Biochemist: The target is a cyclophilin TM1367-like domain-containing protein from Spirochaeta thermophila: MKVRLVIDEEVFEAELFDTPLGRAIAALLPVEGRGAFWGSEIYFPIALRRSLERPQELVQPGDLAYWPGGPSFCIFWGPTPISGPGEIRPASEVEVFGRITSDLAGFDRVKRPVVRVERVE

The starting nanobody, numbered sequentially, is: QVQLQESGGGLVQSGGSLRLSCAASRNIYEFLAMGWYRQAPGNQRELVASIASDGRTNYVDSVKGRFTISRDIAENTVYLQMNSLNPEDTAVYYCKGYWWDGGLIYSYWGKGTQVTVSS

Folding the sequences together gives this model.
Amino acid sequence: MKVRLVIDEEVFEAELFDTPLGRAIAALLPVEGRGAFWGSEIYFPIALRRSLERPQELVQPGDLAYWPGGPSFCIFWGPTPISGPGEIRPASEVEVFGRITSDLAGFDRVKRPVVRVERVE
Amino acid sequence: QVQLQESGGGLVQSGGSLRLSCAASRNIYEFLAMGWYRQAPGNQRELVASIASDGRTNYVDSVKGRFTISRDIAENTVYLQMNSLNPEDTAVYYCKGYWWDGGLIYSYWGKGTQVTVSS
């Protein structure tokens, strides 16, 4: 499923995976929230409580992930404060449910972590 | 609110060992992650090792196999066991903690402890 992320004044295109978590996130759209930065990550609260089915310790640039500790919708584009060289390490296990498909350079212009996520279709 | 106090630094010969401790001054309900960082003169502070809330550890390549991060959750203390030290490990070592308050990640630095490795 194609979605749009509007973060501050920047627009990103993304895709949600056809997984149980991806469908659960899609069912909540549109969502919006004021998040916070943690290195090259933005996280904001999401009204969804689920166990992880495919937990991951590491993510890739552009990954959209669910962190059950918030619970949070997490957006990664680079290293977090606990990432080693060449990796993106969340604070604890997450489950990736989507990925940004457009250019990540727009994150350099994001100053306020205000996020809206909506279906394109 | 949370203070971090490092200890265990000092002067050691090449090939030697040191154990650093990072004690928190207050109980918190949950820490998200903790890390050891180091800063040599003229360099930026860099991650050395981290431990996540689930106990998983991560190390930069230059210390893998020589350093071990661990924690005692009941004592709110994180350790860095440093073995096979060499002069390139000379730096001020800092502890940093990340705490989740239910809505935001807060972070605190320790004051640092000097580690000096002589040839």

Structural biologist: All structures and binding effects here, however plausible, are predictions rather than measurements.

Biochemist: How does W100Y with I105T rank against the starting template?

Structural biologist: Far below it in predicted binding. In the template's CDR3, Trp100 rests against target Tyr43, Trp67 and Gly70, and Ile105 against Trp38 and Tyr43. The mutant has no reliable pose; smaller, more polar side chains may cover this aromatic patch poorly.

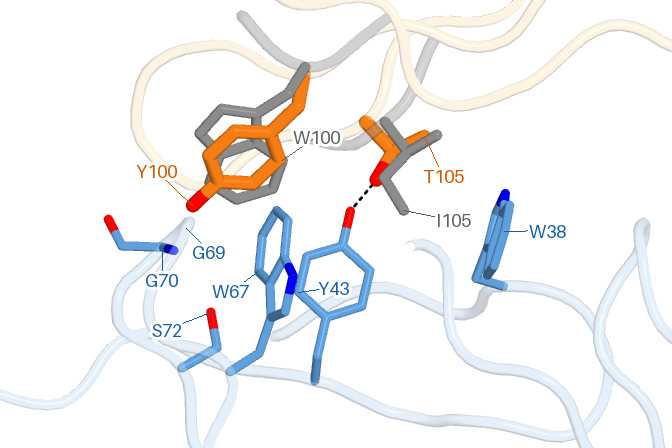
W100Y and I105T near target Trp38, Tyr43 and Trp67, with old side chains gray, new ones orange and target residues blue. Here and below, any dashes link polar atoms that lie close in one sampled model; the description keeps to bonds found in a majority of the models.

Biochemist: How do N58Y, Y98T and I105V look?

Structural biologist: Very poor; modelled binding collapses, leaving the placement uncertain. The template's Asn58 hydrogen-bonds to target Glu87 and Arg89, and its Tyr98 touches Trp38, Pro81 and Ile82. Disturbing either could be responsible, as could shortening Ile105.

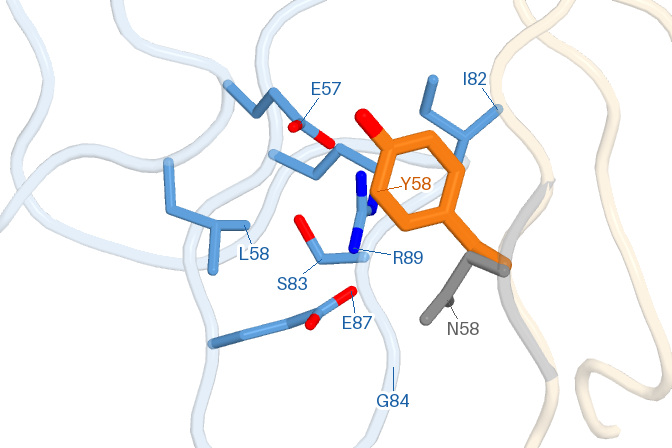
N58Y, overlaid on the template's pose, near target Glu87 and Arg89.

Biochemist: Do L32P and N58D hurt binding?

Structural biologist: Yes, severely, the prediction says, and no dependable pose emerges. Proline might distort CDR1, where Leu32 meets target Trp67 and Ala91, while aspartate would bring negative charge beside target Glu87.

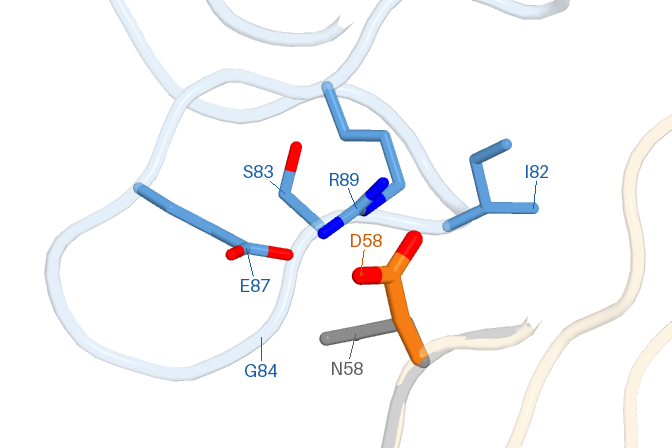
N58D, overlaid on the template's pose, near target Glu87 and Arg89.

Biochemist: Assess whether S50K, A52Y, Y98S and L104D damage binding.

Structural biologist: They do; predicted binding suffers greatly, with no trustworthy pose. Binder Ala52 and Leu104 only graze the target, but Ser50 and Tyr98 both lie against its Ile82. Adding charge and removing a ring probably suit that hydrophobic spot badly.

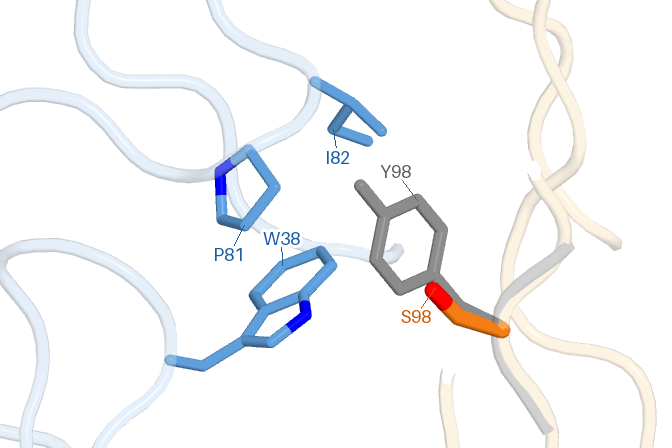
Y98S, overlaid on the template's pose, near target Trp38, Pro81 and Ile82.

Biochemist: Where do L32F, Y98D and G103L rank?

Structural biologist: Far below the template, computationally, again without a settled pose. Aspartate would put charge against target Trp38, Pro81 and Ile82, though extra bulk at binder positions 32 and 103 might also interfere.

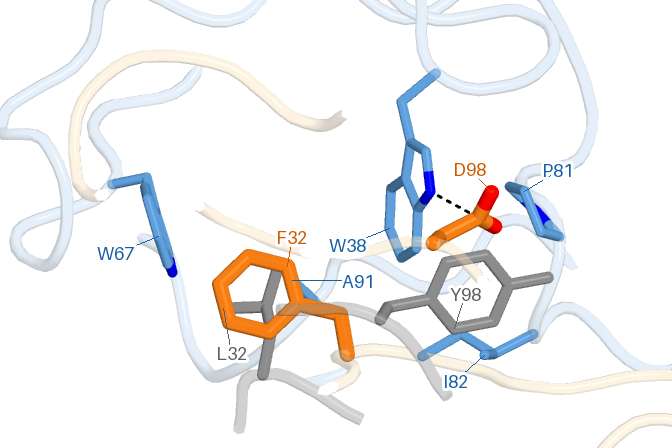
L32F and Y98D near target Trp38, Trp67, Pro81 and Ile82.

Biochemist: How do A52R and R56N look?

Structural biologist: Promising: predicted binding improves, so this becomes the template. In CDR2, Ala52 merely brushed target Ala91. Arg52 takes over Arg56's salt bridge to target Glu57, hydrogen-bonds to Pro90's backbone and touches Ile82 and Ser92. Binder Asn56 hydrogen-bonds to Glu57 and Arg89. These additions apparently outweigh placing Arg52 near the target's positive Arg89.

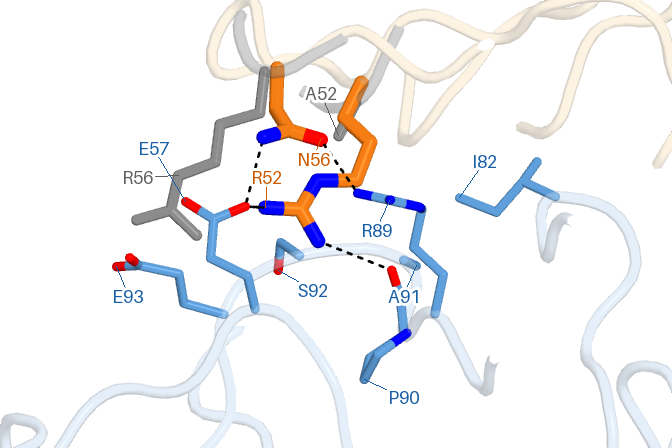
A52R and R56N near target Glu57, Arg89 and Pro90.

Biochemist: Do D54S, Y98F and W100F hurt?

Structural biologist: No, they help in the model, and all carry forward. Replacing binder Asp54 removes a negative charge near target Glu57, plausibly easing repulsion. Phe98 keeps tyrosine's contacts, while Phe100 retains target Trp67 and Gly70 but loses Tyr43. Binder Arg52 leaves Ile82, gaining contact with Arg89 and a hydrogen bond to Glu57's backbone. No single mutation can be credited.

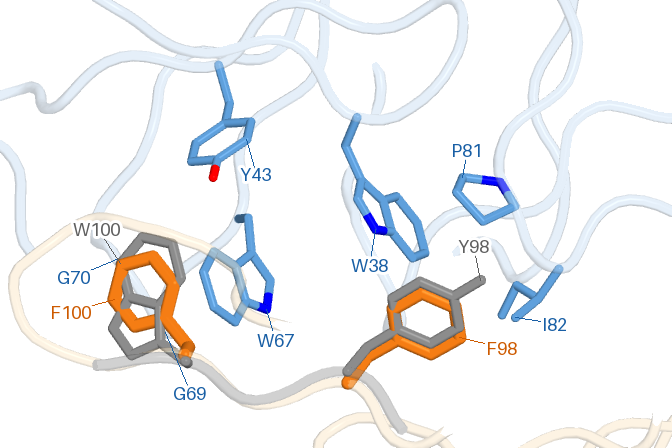
W100F and Y98F near target Trp38, Trp67 and Ile82.

Biochemist: Are S50E, R52G, F98Y and L104Y damaging?

Structural biologist: They are; computed binding falls sharply. Binder Glu50 and Tyr98 preserve their predecessors' contacts, and Tyr104 reaches target Ala36, but Gly52 abandons arginine's whole network. Framework Tyr37 also loses its hydrogen bond to target Pro81's backbone, and framework Leu47 its contact with Ile82.

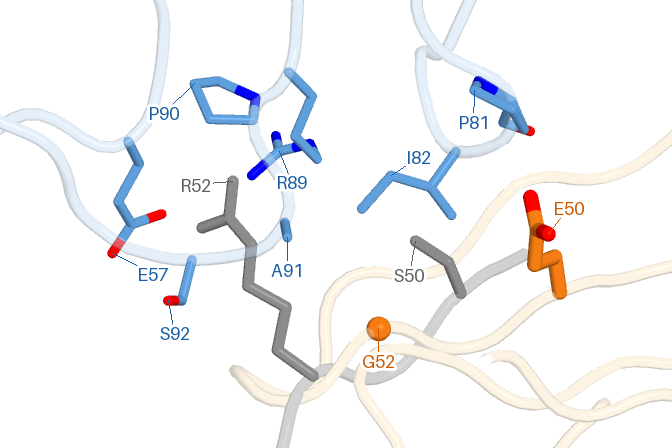
R52G and S50E near target Glu57, Ile82 and Arg89.

Biochemist: How should N56Y, N58L, L104I and I105A be ranked?

Structural biologist: Far below the template in the prediction, with no credible pose. The replaced asparagines hydrogen-bonded to target Glu57, Glu87 and Arg89. Leucine's side chain cannot do that, and alanine would cover less of target Trp38 and Tyr43 than Ile105 does.

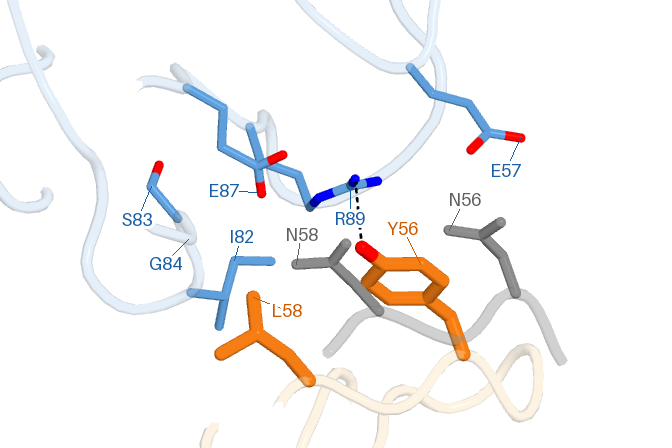
N58L and N56Y near target Glu57, Glu87 and Arg89.

Biochemist: How does R52L with F98Y look?

Structural biologist: Poor; expected binding deteriorates greatly. Binder Tyr98 keeps the same partners, whereas Leu52 only skims the target, without arginine's bonds to the backbone of Glu57, Pro90 and Ala91. Binder Asn58 also loses its bond to Glu87. Removing arginine seems the likelier cause.

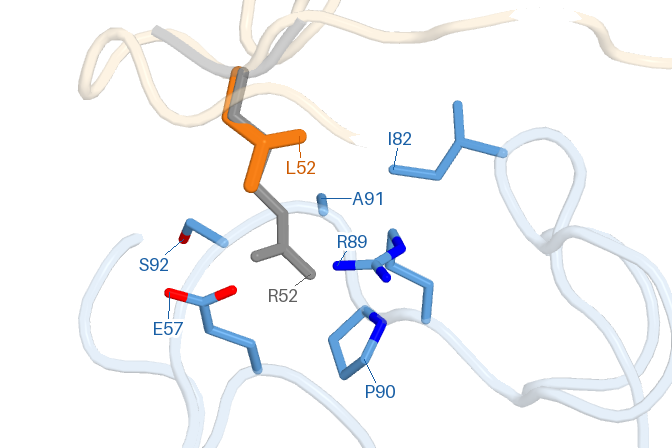
R52L near target Ile82, Ala91 and Ser92.

Biochemist: Do R52E, F100E and L104Y hurt?

Structural biologist: Yes, predicted binding is much weaker. Binder Glu52 forms a salt bridge with target Arg89 but drops arginine's other contacts. Glu100 keeps Trp67 and loses Gly70. Tyr104 adds packing and a hydrogen bond to target Arg34's backbone, apparently too little to compensate.

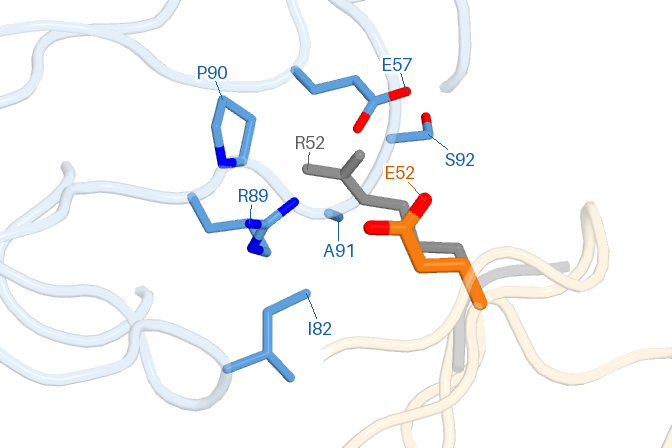
R52E near target Glu57 and Arg89.

Biochemist: Assess R52A, N56R, F98Y and F100W.

Structural biologist: Modelled binding suffers heavily. This restores the starting design except for Ser54. Binder Arg56 regains its salt bridge to target Glu57, and Trp100 regains Tyr43, but Ala52 hardly reaches the target. Arginine seems more useful at 52 than at 56.

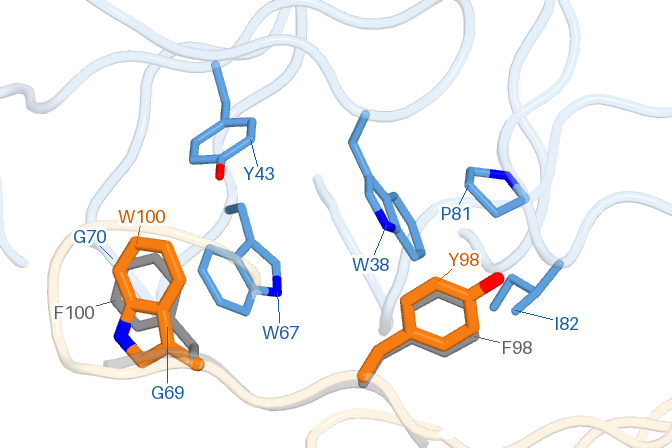
F100W and F98Y near target Trp38, Tyr43 and Trp67.

Biochemist: Where do S53R and L104E rank?

Structural biologist: About level in predicted binding, so the template stays. Binder position 53 makes no lasting contact either way. Glu104 settles against target Ala36, which leucine only grazed, and binder Arg52 loses its packing with Arg89. These peripheral positions seem to tolerate charge.

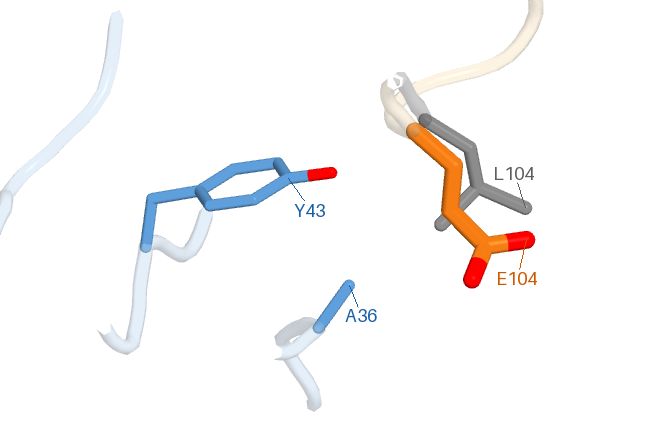
L104E near target Ala36 and Tyr43.

Biochemist: How do N56S, W99L, Y106H and S107G look?

Structural biologist: Promising: computed binding improves, making this the template. Binder Ser56 keeps the hydrogen bond to target Glu57, and Arg52 regains its salt bridge there. The three CDR3 positions have no stable target contact before or after, so contacts cannot explain any contribution from them.

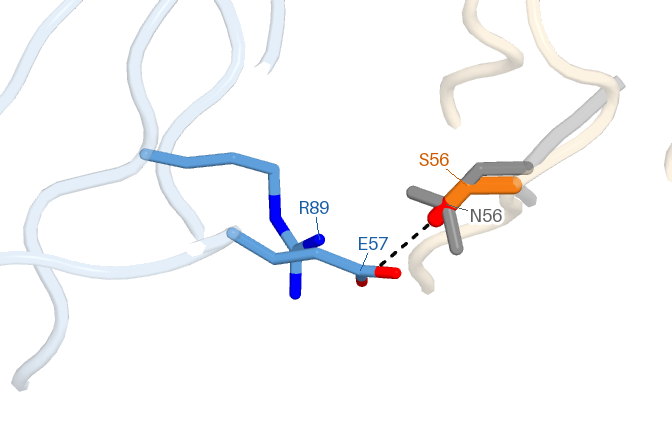
N56S near target Glu57 and Arg89.

Biochemist: Do L32I, F100I and I105E hurt?

Structural biologist: Yes, greatly, by prediction. Binder Ile32 and Ile100 both lose target Trp67, suggesting that these branched side chains fit poorly together. Glu105 hydrogen-bonds to target Trp38 and keeps the backbone bond to Tyr43, but no longer packs against Tyr43. Binder Ala33 also loses contact with Ile82, and Ser56 with Glu57.

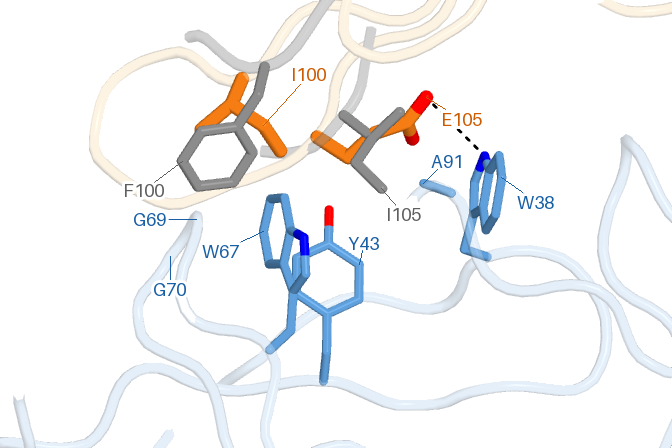
I105E and F100I near target Trp38, Tyr43 and Trp67.

Biochemist: Are L32I, R52I and I105T damaging?

Structural biologist: They are; expected binding drops steeply. Binder Ile52 retains only target Ser92, and neither it nor Ser56 bonds to Glu57. Ile32 scarcely reaches Trp67 and Ala91, while Thr105 trades packing against Tyr43 for an extra hydrogen bond.

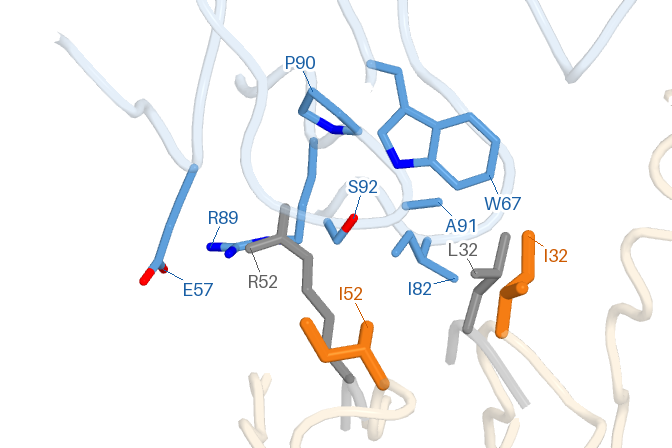
R52I and L32I near target Glu57, Trp67 and Ser92.

Biochemist: How do S50D, N58R and F98L rank?

Structural biologist: Far below the template in modelled binding. Binder Arg58 forms a salt bridge with target Glu87 but sits beside positive Arg89. Asp50 leaves Ile82, Leu98 exchanges Pro81 for Ala91, and binder Ala33 and Tyr37 lose their contacts. The hold on the target's Pro81–Ile82 loop appears to loosen.

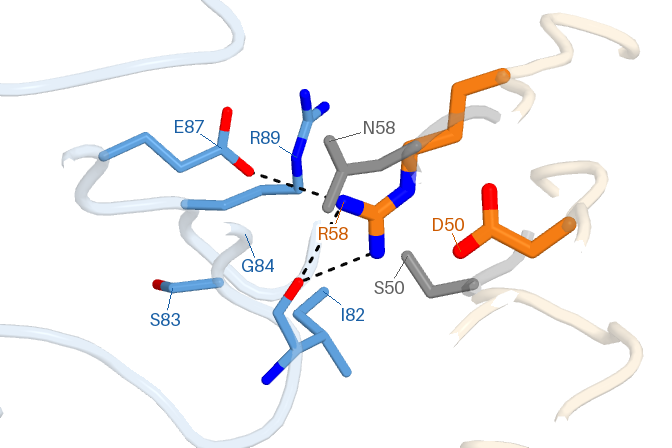
N58R and S50D near target Ile82, Glu87 and Arg89.

Biochemist: How do L32M, N58D, F100L and L104I look?

Structural biologist: Poor; predicted binding deteriorates, though not drastically. Binder Met32 and Ile104 preserve their predecessors' contacts, while Leu100 keeps target Trp67 but loses Gly70. Asp58 swaps asparagine's hydrogen bonds for a salt bridge to Arg89, beside negative Glu87. Either charge at 58 seems to meet a repelling neighbor.

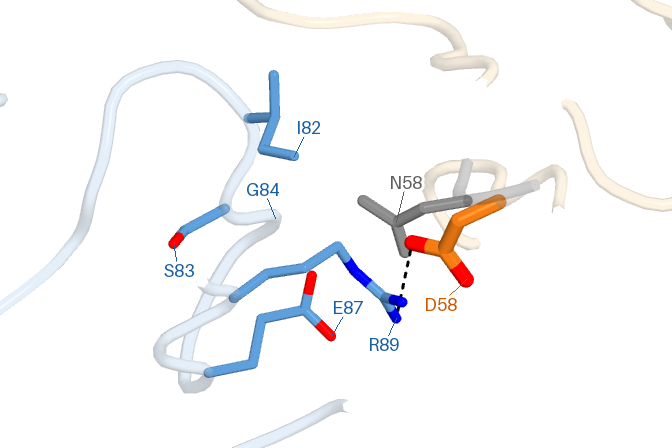
N58D near target Glu87 and Arg89.

Biochemist: Which design is best overall?

Structural biologist: The template carrying A52R, D54S, R56S, Y98F, W99L, W100F, Y106H and S107G. It has a confidently modelled interface and is predicted to bind far better than the starting nanobody: QVQLQESGGGLVQSGGSLRLSCAASRNIYEFLAMGWYRQAPGNQRELVASIRSSGSTNYVDSVKGRFTISRDIAENTVYLQMNSLNPEDTAVYYCKGFLFDGGLIHGYWGKGTQVTVSS

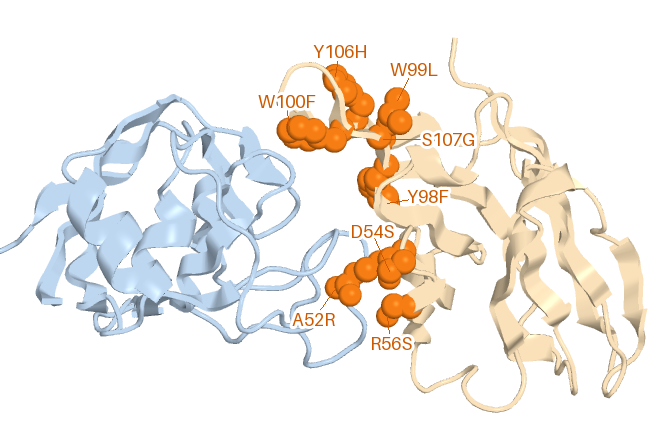
The final complex, with the target pale blue, the binder pale orange and side chains differing from the start as orange spheres.

Biochemist: What does this target want from a binder?

Structural biologist: The predictions favor a polar CDR2 beside a hydrophobic patch. Binder position 52 wants arginine, reaching target Glu57 and Pro90's backbone. Position 56 suits a small hydrogen-bonding residue, and 58 a neutral asparagine bridging Glu87 and Arg89.

They also favor aromatic rings at binder 98 and 100, with Leu32 and Ile105, covering target Trp38, Tyr43, Trp67, Pro81 and Ile82. Binder Ala33, Tyr37, Leu47 and Ser50 help hold the Pro81–Ile82 loop.

Avoid replacing Arg52, putting charge at 50 or 58, or making the hydrophobic patch polar. Because mutations came in groups, these preferences remain inferences.